# Sequence changes in a minibinder for the lectin BfL-2-like

The target was the C-type lectin BfL-2-like from Branchiostoma, possibly a single domain of it.

Target sequence: MTCRKEGATLAMPKTEELDVALRDLVKTEGGNKQHWIGMEEKDRTWYWVDGSVVGDNGYEGWNPGEPTYYYRPPRCGQYWSGPTGYPMWDDEGCTRKMRGFICQHPPS

Starting minibinder sequence: MEKELMKIALKLAKLYGAKKASIKYSYKKDKKGNIPVRFLVFIEGKPPITAMLFKDKDGNPILYTVLKEEN

Modelled complex:
């Protein structure tokens, strides 16, 4: 994963403001294609790559009807625009080939 | 401000083993009137990288990049 250089990780859209900004970026600059973000599922609980639990702060950006929970771990999160035409969160097998990914870089 | 974006672009170029980069602004206000700084980074031998600076809750700009996996 190319994000892991110099402390970078997959992006963690923990707030609505960031999530909307990243969605718009994927829509307009990412070709509206699937892009990995930094969440993984373990035992039906979603974790950000920093170890915190997805949704503990009260915000989740899932597409309508997601996550559906597939029984093929490991499961990862992506932006996916299939239901609405706009990217929102979706679960997907971590080993699937993806159009792209979003990296978050530490403050300098 | 352009100097600061150019510093970021050169840092990204270093991560990918390049010595040169250039930038082009690509931005618009979000729904709340904040302006995330959006720009393209052109690094020799790579497709353009879409970048965005977004301020966290403490006001620190955090860099996000949109990258493509190889075909």
């Amino acid at each position: 994963m190319t994000c892991r250089k110099e402390g970078a990780t997959l992006a963690m859209p923990k707030t609505e403001e960031l999530d909307v900004a990243l969605r718009d970026l994927v829509k307009t600059e990412g070709g509206n294609k699937q892009h990995w973000i930094g969440m993984e599922e373990k035992d039906r609980t979603w974790y950000w790559v920093d170890g915190s639990v997805v949704g503990d702060n009260g915000y989740e950006g899932w597409n309508p009807g997601e996550p559906t929970y597939y029984y093929r771990p490991p499961r990862c999160g992506q932006y996916w625009s299939g239901p609405t035409g706009y990217p929102m969160w979706d679960d997907e097998g971590c080993t699937r080939k993806m159009r792209g990914f979003i990296c978050q870089h530490p403050p300098s | 401000m352009e100097k600061e974006l150019m510093k970021i672009a050169l840092k990204l170029a270093k991560l990918y083993g390049a010595k040169k980069a250039s930038i082009k602004y690509s931005y618009k206000k979000d729904k709340k009137g904040n302006i995330p700084v959006r720009f393209l980074v052109f690094i020799e031998g790579k497709p353009p990288i879409t970048a965005m600076l977004f301020k966290d809750k403490d006001g620190n700009p955090i860099l996000y990049t949109v990258l493509k996996e190889e075909n």

Every structure and every effect on binding described here was computed, with no laboratory measurement.

## Design 1

When Leu63→Lys, Tyr64→Phe and Glu69→Gln were modeled together in the binder's fourth strand, the complex was destabilized. Lys63 kept the backbone hydrogen bond to the target's His105 and added bonds to its Pro106 and Ser108, but no longer packed against His105. Phe64 preserved the tyrosine's contacts, while Gln69 lost packing on the target's Met98 and Phe101. The new polar bonds may not have repaid the lost packing. The starting design remained the parent sequence.

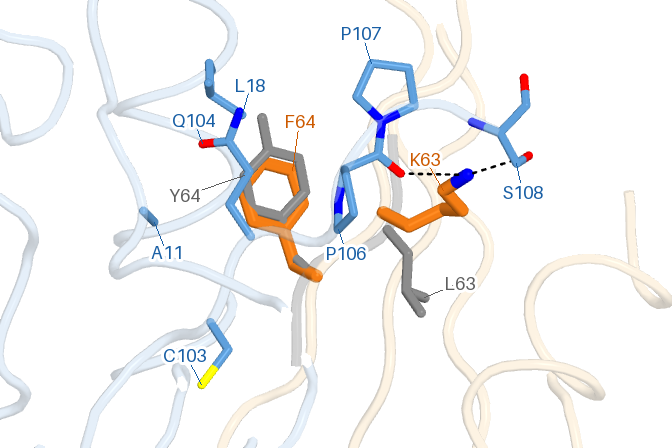
Tyr64→Phe and Leu63→Lys near target Leu18, Gln104, Pro106 and Ser108, with old side chains gray, new ones orange and target residues blue. Dashes in these pictures mark polar contacts in a single prediction; the discussion ignores those that don't recur across predictions.

## Design 2

For Thr65→Ile, Val66→Tyr and Glu69→Ile, the predicted verdict was strongly unfavorable, and no reliable binding mode emerged. In the parent sequence, Thr65 hydrogen-bonded to the target's His105, Val66 rested on its Leu25, and Glu69 bonded to its Met98 backbone. Isoleucine side chains cannot form hydrogen bonds, and tyrosine may have been too large for the valine's place.

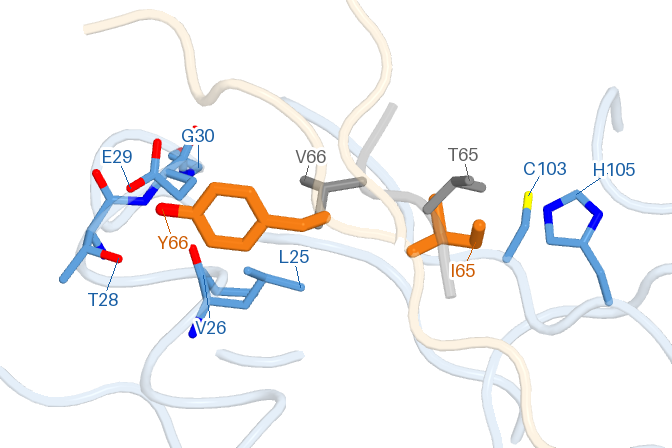
Thr65→Ile and Val66→Tyr, overlaid on the parent pose, with target Leu25, Glu29, Cys103 and His105.

## Design 3

Owing to Leu63→Thr, Leu67→Asn and Glu69→Gly, the modeled interaction was severely undermined, leaving the binder's position uncertain. The original residues had paired through their backbones with the target's His105, Phe101 and Arg99, extending its β-sheet. Asparagine and glycine are poor strand formers, and all three replacements offered less nonpolar surface, so both pairing and packing may have suffered.

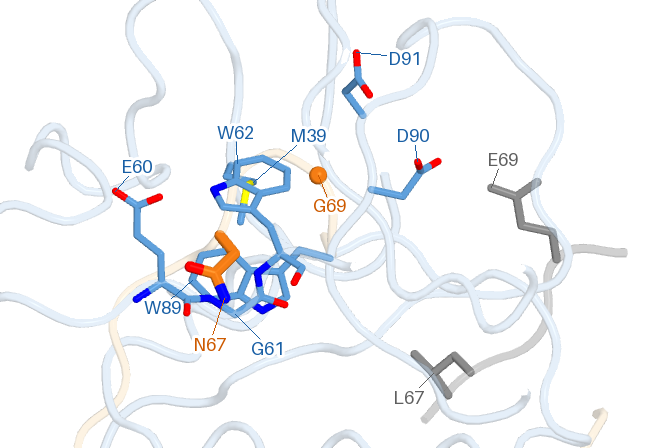
Glu69→Gly and Leu67→Asn, superimposed on the parent pose, with target Met39, Trp62 and Trp89.

## Design 4

With Leu15→Gln and Thr65→Asp installed, the design was predicted to be a far inferior binder and had no well-defined pose. Leu15, in the binder's helix, had packed against the target's Lys5 and Glu6, while Thr65 had paired with its Cys103. Aspartate favors strands much less than threonine and is costly to bury, although the glutamine could also have contributed.

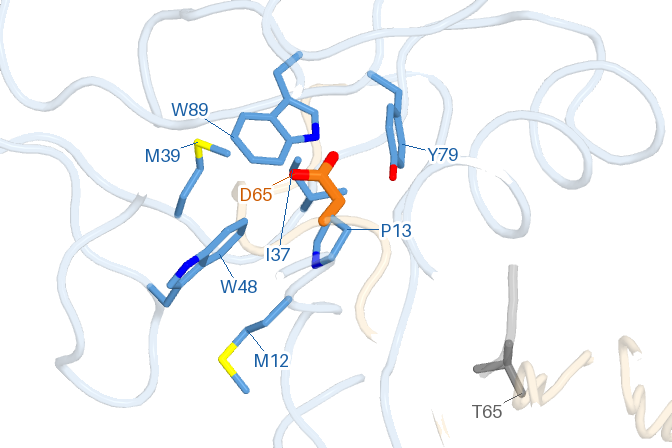
Thr65→Asp, laid over the parent pose, with target Met12, Ile37, Trp48 and Tyr79.

## Design 5

Introduced together, Thr50→Asp, Thr65→Ile and Leu67→Ile were a major setback for predicted binding, with no dependable docking. Thr50, on the binder's third strand, had lain against the target's Leu25 and Glu29, where aspartate would meet a hydrophobic side chain and a like charge. Ile65 again removed a hydroxyl near the target's His105, and Ile67 altered the shape presented to its Phe101.

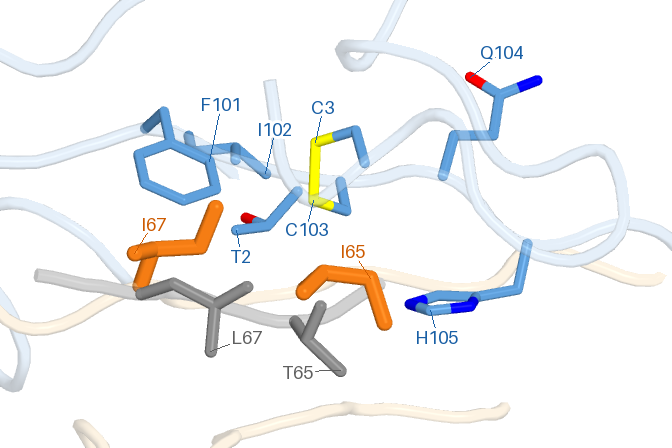
Thr65→Ile and Leu67→Ile, overlaid on the parent pose, with target Phe101, Cys103 and His105.

## Design 6

When Ser26→Gly and Met52→Lys were modeled, the complex was greatly destabilized and its arrangement became uncertain. Ser26, in the binder's first strand, had made no lasting target contact, but Met52 had covered Ala21, Leu22 and Leu25 on a target helix. Lysine probably brought an uncompensated charge to this hydrophobic patch, and glycine may have loosened the binder's own sheet.

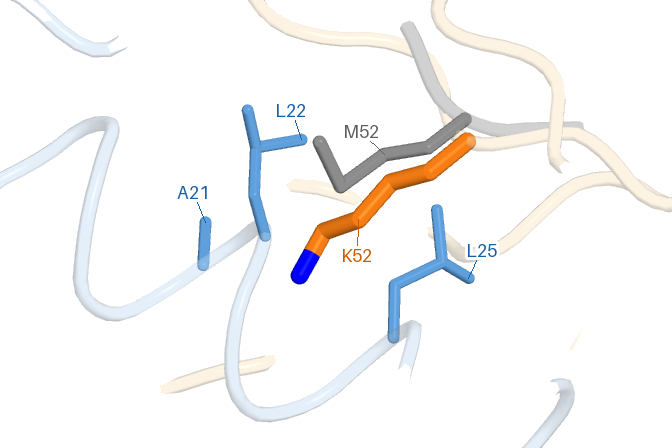
Met52→Lys beside target Ala21, Leu22 and Leu25.

## Design 7

For Leu15→Ile and Tyr64→Lys, the computed verdict was sharply unfavorable, without a credible pose. Tyr64 had nestled among the target's Ala11, Leu18, Leu22 and Gln104, a largely nonpolar site better suited to a ring than to a charged amine. Isoleucine, less comfortable in helices than leucine, may also have disturbed the contact with the target's Lys5 and Glu6.

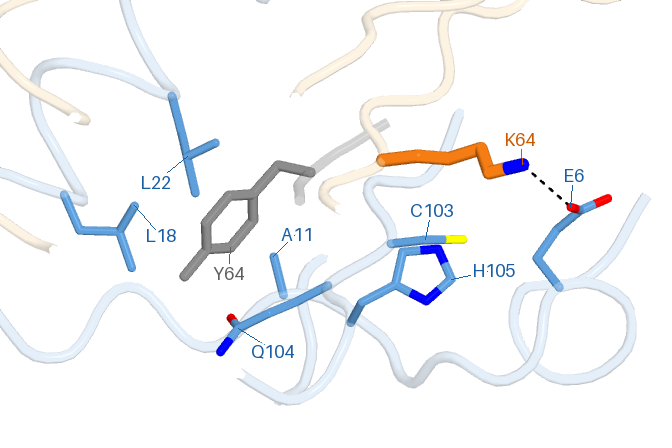
Tyr64→Lys among target Ala11, Leu18, Leu22 and Gln104.

## Design 8

Because of Ser26→Gly and Val66→Glu, the predicted interaction was badly undermined, and the binder found no settled position. Glutamate replaced a small hydrophobic contact on the target's Leu25 with a charge, plausibly a poor exchange. Since Gly26 was also present in design 6, neither loss could be assigned to the interface mutation alone.

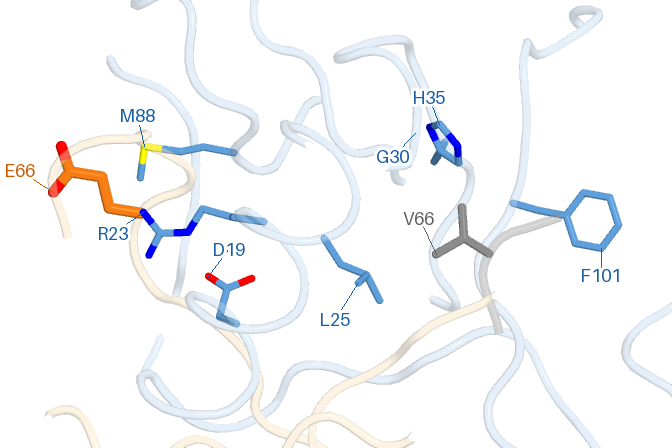
Val66→Glu, superimposed on the parent pose, with target Leu25, Gly30, His35 and Phe101.

## Design 9

With Thr50→Tyr, Tyr64→Ile and Thr65→Arg in place, the design was expected to be a much poorer binder. Tyr50 kept the threonine's partners, but Ile64 no longer reached the target's Ala11 and Leu18. Arg65 traded its contacts with the target's His105 for a salt bridge to Glu6, which also gained a hydrogen bond from the binder's Tyr16. These additions apparently did not offset the losses. The starting design was still the parent sequence.

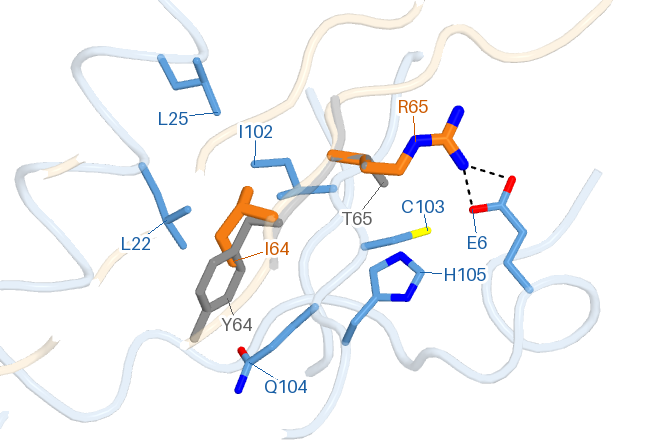
Tyr64→Ile and Thr65→Arg with target Glu6, Leu22, Gln104 and His105.

## Design 10

Introduced into the binder, Ser26→Asn, Ile62→Val and Leu63→Gln were an improvement for predicted binding, and the pose shifted. Asn26 stayed clear of the target, and Val62 only grazed its Pro107. Gln63 left the target's His105 to pack against Leu18 and Gln104, hydrogen-bonding to the latter, while the binder's Tyr64 withdrew from Ala11, Leu18 and Leu22. The binder's Lys11 and Tyr16 gained hydrogen bonds to the target's Ser108 and Glu6, respectively.

The fourth strand appeared to have slipped by one residue, turning its side chains to opposite faces. Thr65 now met the target's Leu22, Ile102 and Gln104, and Leu67 met its Leu25, Glu29 and Ile102. Glutamine, with a nonpolar stem and a polar tip, may have suited this new register, though its effect was not isolated. All three mutations entered the parent sequence.

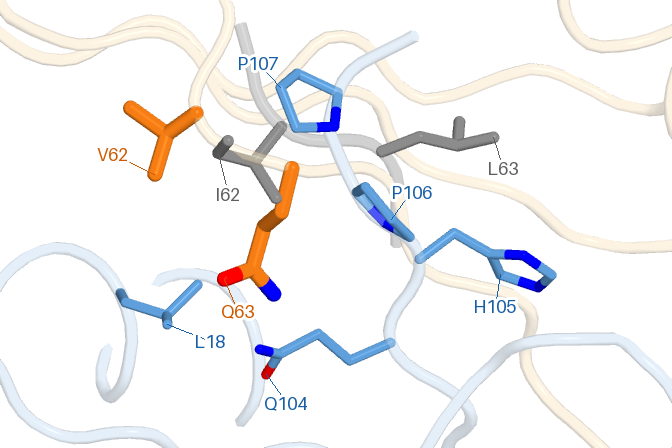
Leu63→Gln and Ile62→Val, with the old binder laid onto the new pose, near target Leu18, Gln104, His105 and Pro107.

## Design 11

When Val62→Ile and Thr65→Ser were modeled, the complex was stabilized. The restored Ile62 still only brushed the target's Pro107, and Ser65 touched its Leu22, Ile102 and Gln104 more lightly than threonine had. The binder's Arg38 gained packing on the target's Asp24, but several contacts disappeared, including Gln63's hydrogen bond. Serine may have eased crowding, though the contacts did not clearly explain the gain. This design became the parent sequence.

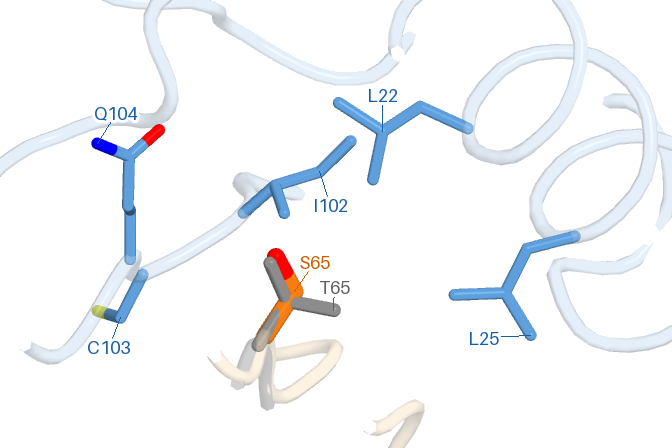
Thr65→Ser beside target Leu22, Ile102 and Gln104.

## Design 12

For Tyr16→Ala, Leu67→Arg and Glu69→Arg, the predicted verdict was heavily unfavorable, and no trustworthy pose remained. Alanine removed the helix's Tyr16 hydrogen bond to the target's Glu6, while Glu69 had made only glancing contacts. Arginine at 67 was a plausible cause: despite the target's nearby Glu29, its long, charged side chain would poorly replace leucine against Leu25 and Ile102.

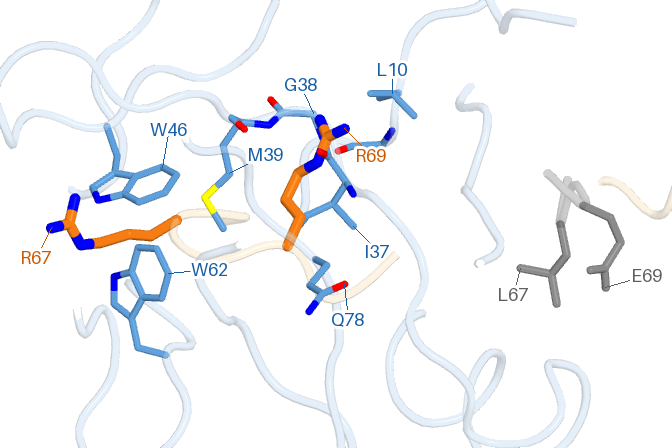
Leu67→Arg and Glu69→Arg, overlaid on the parent pose, with target Leu10, Ile37, Trp46 and Trp62.

## Design 13

As a result of Tyr16→Asn and Val66→Leu, the computed interaction was greatly undermined, and the binder moved. Asn16 did not reach the target's Glu6. Leu66 gave up the valine's backbone bond to the target's Cys103 and packed on Leu25, Glu29 and Ile102, the site Leu67 had held, while the binder's Gln63 lost its packing. A second leucine may have competed for that site and drawn the strand out of register.

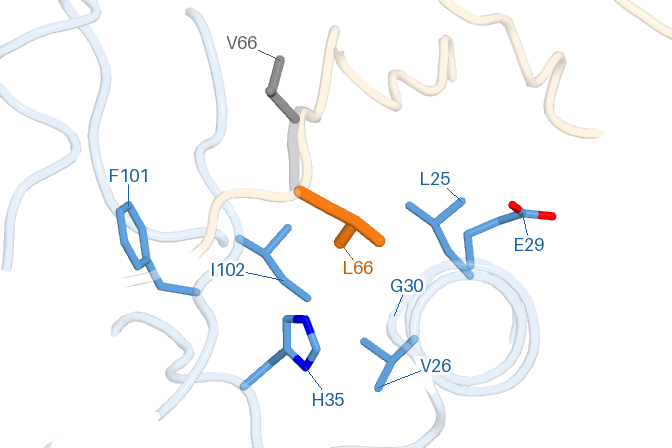
Val66→Leu with target Leu25, Glu29 and Ile102.

## Design 14

With Gln63→Glu, Leu67→Tyr and Glu70→Asn installed, the design was predicted to bind far more weakly and could not be placed reliably. Glutamate put a charge where Gln63 had lain on the target's Leu18, and tyrosine may have overfilled the Leu67 site. Asparagine shortened Glu70, a loop residue that had hydrogen-bonded to the target's Trp36 and packed on its Phe101.

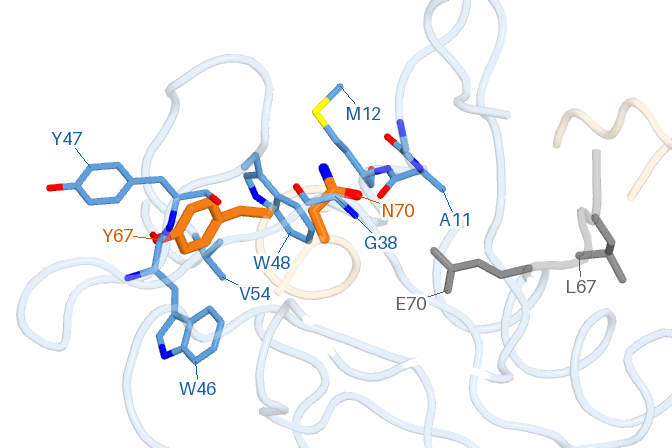
Leu67→Tyr and Glu70→Asn, laid over the parent pose, with target Leu10, Met12, Trp46 and Trp48.

## Design 15

Introduced as a pair, Met52→Phe and Glu70→Tyr were a large setback for modeled binding. Tyr70 exchanged the hydrogen bond to the target's Trp36 for broader packing on Trp36, Met98, Gly100 and Phe101. Phe52 kept only the target's Ala21, losing Leu22 and Leu25, and the binder's Leu67 came away from Leu25 and Ile102. The rigid ring at 52 may have fitted the helix less closely than flexible methionine. Design 11 remained the parent sequence.

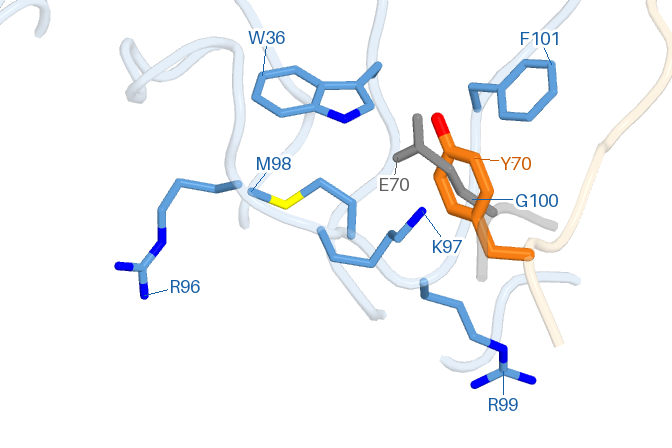
Glu70→Tyr beside target Trp36, Met98, Gly100 and Phe101.

## Design 16

When Lys7→Arg and Tyr16→Gln were modeled in the binder's helix, the complex was stabilized. Neither new residue held a lasting target contact, and both the Tyr16 bond to the target's Glu6 and the Arg38 packing on its Asp24 were lost. The contacts therefore did not explain the gain. The Tyr16 bond was evidently dispensable, making its loss a less likely explanation for designs 12 and 13. Both mutations joined the parent sequence.

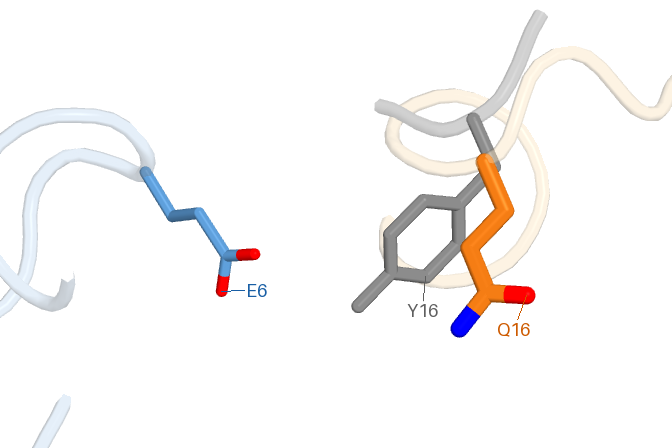
Tyr16→Gln near target Glu6.

## Design 17

For Arg7→Ser, Ala51→Leu and Leu67→Ile, the predicted verdict was strongly unfavorable, and the pose changed. Ser7 made no steady contact, and Leu51, on the third strand, lost the alanine's faint touch on the target's Leu25. Ile67 left the target's Leu25, Glu29 and Ile102 to pair with Phe101, while the binder's Gln63 paired with His105. This resembled the starting register, suggesting that leucine's shape at 67 had helped hold the shifted one. These mutations were not kept.

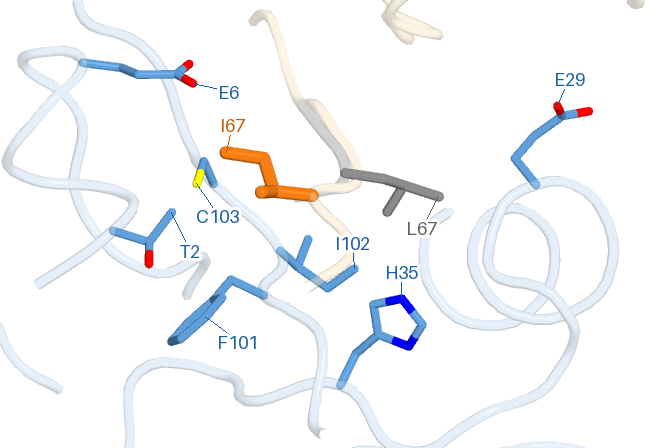
Leu67→Ile with target Glu29, Phe101, Ile102 and Cys103.

## What the target favored

Design 16 was the best overall, with a confidently modeled interface and predicted binding far better than at the start. It carried Lys7→Arg, Tyr16→Gln, Ser26→Asn, Leu63→Gln and Thr65→Ser.

Final sequence: MEKELMRIALKLAKLQGAKKASIKYNYKKDKKGNIPVRFLVFIEGKPPITAMLFKDKDGNPIQYSVLKEEN

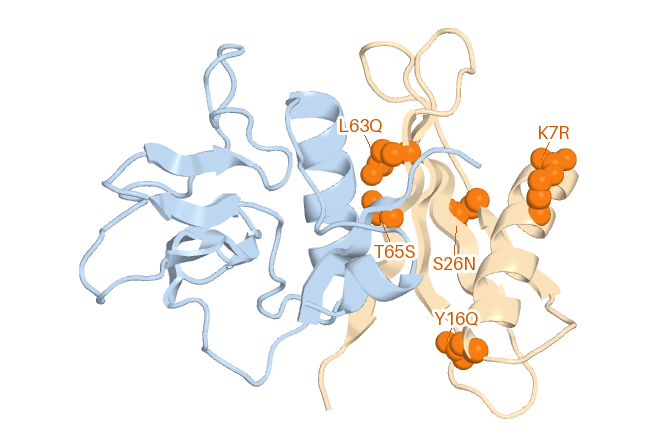
The final complex, with the target pale blue, the binder pale orange and the side chains that differ from the start as orange spheres.

The predictions favored a binder strand paired with the edge of the target's sheet: Tyr64 with His105, Val66 with Cys103, and Lys68 with Phe101. On the strand's other face, they favored a neutral amide at 63, a small side chain at 65, and leucine at 67 against the target's Leu25 and Ile102.

They also favored hydrophobic cover for the target's helix around Leu18, Ala21, Leu22 and Leu25, supplied by the binder's Pro36, Met52 and Phe54. Positive charges bordered this core, with the binder's Lys32, Arg38 and Lys68 forming salt bridges to the target's Glu17, Glu29 and Glu6, respectively.

Because mutations always came in groups, individual preferences remained inferences. The predictions disfavored designs that added charge at 52 or along 63 to 67, enlarged 52 or 66, replaced Leu67, or put glycine into a strand. New contacts at the margins did not rescue designs that lost central packing or the favored strand register.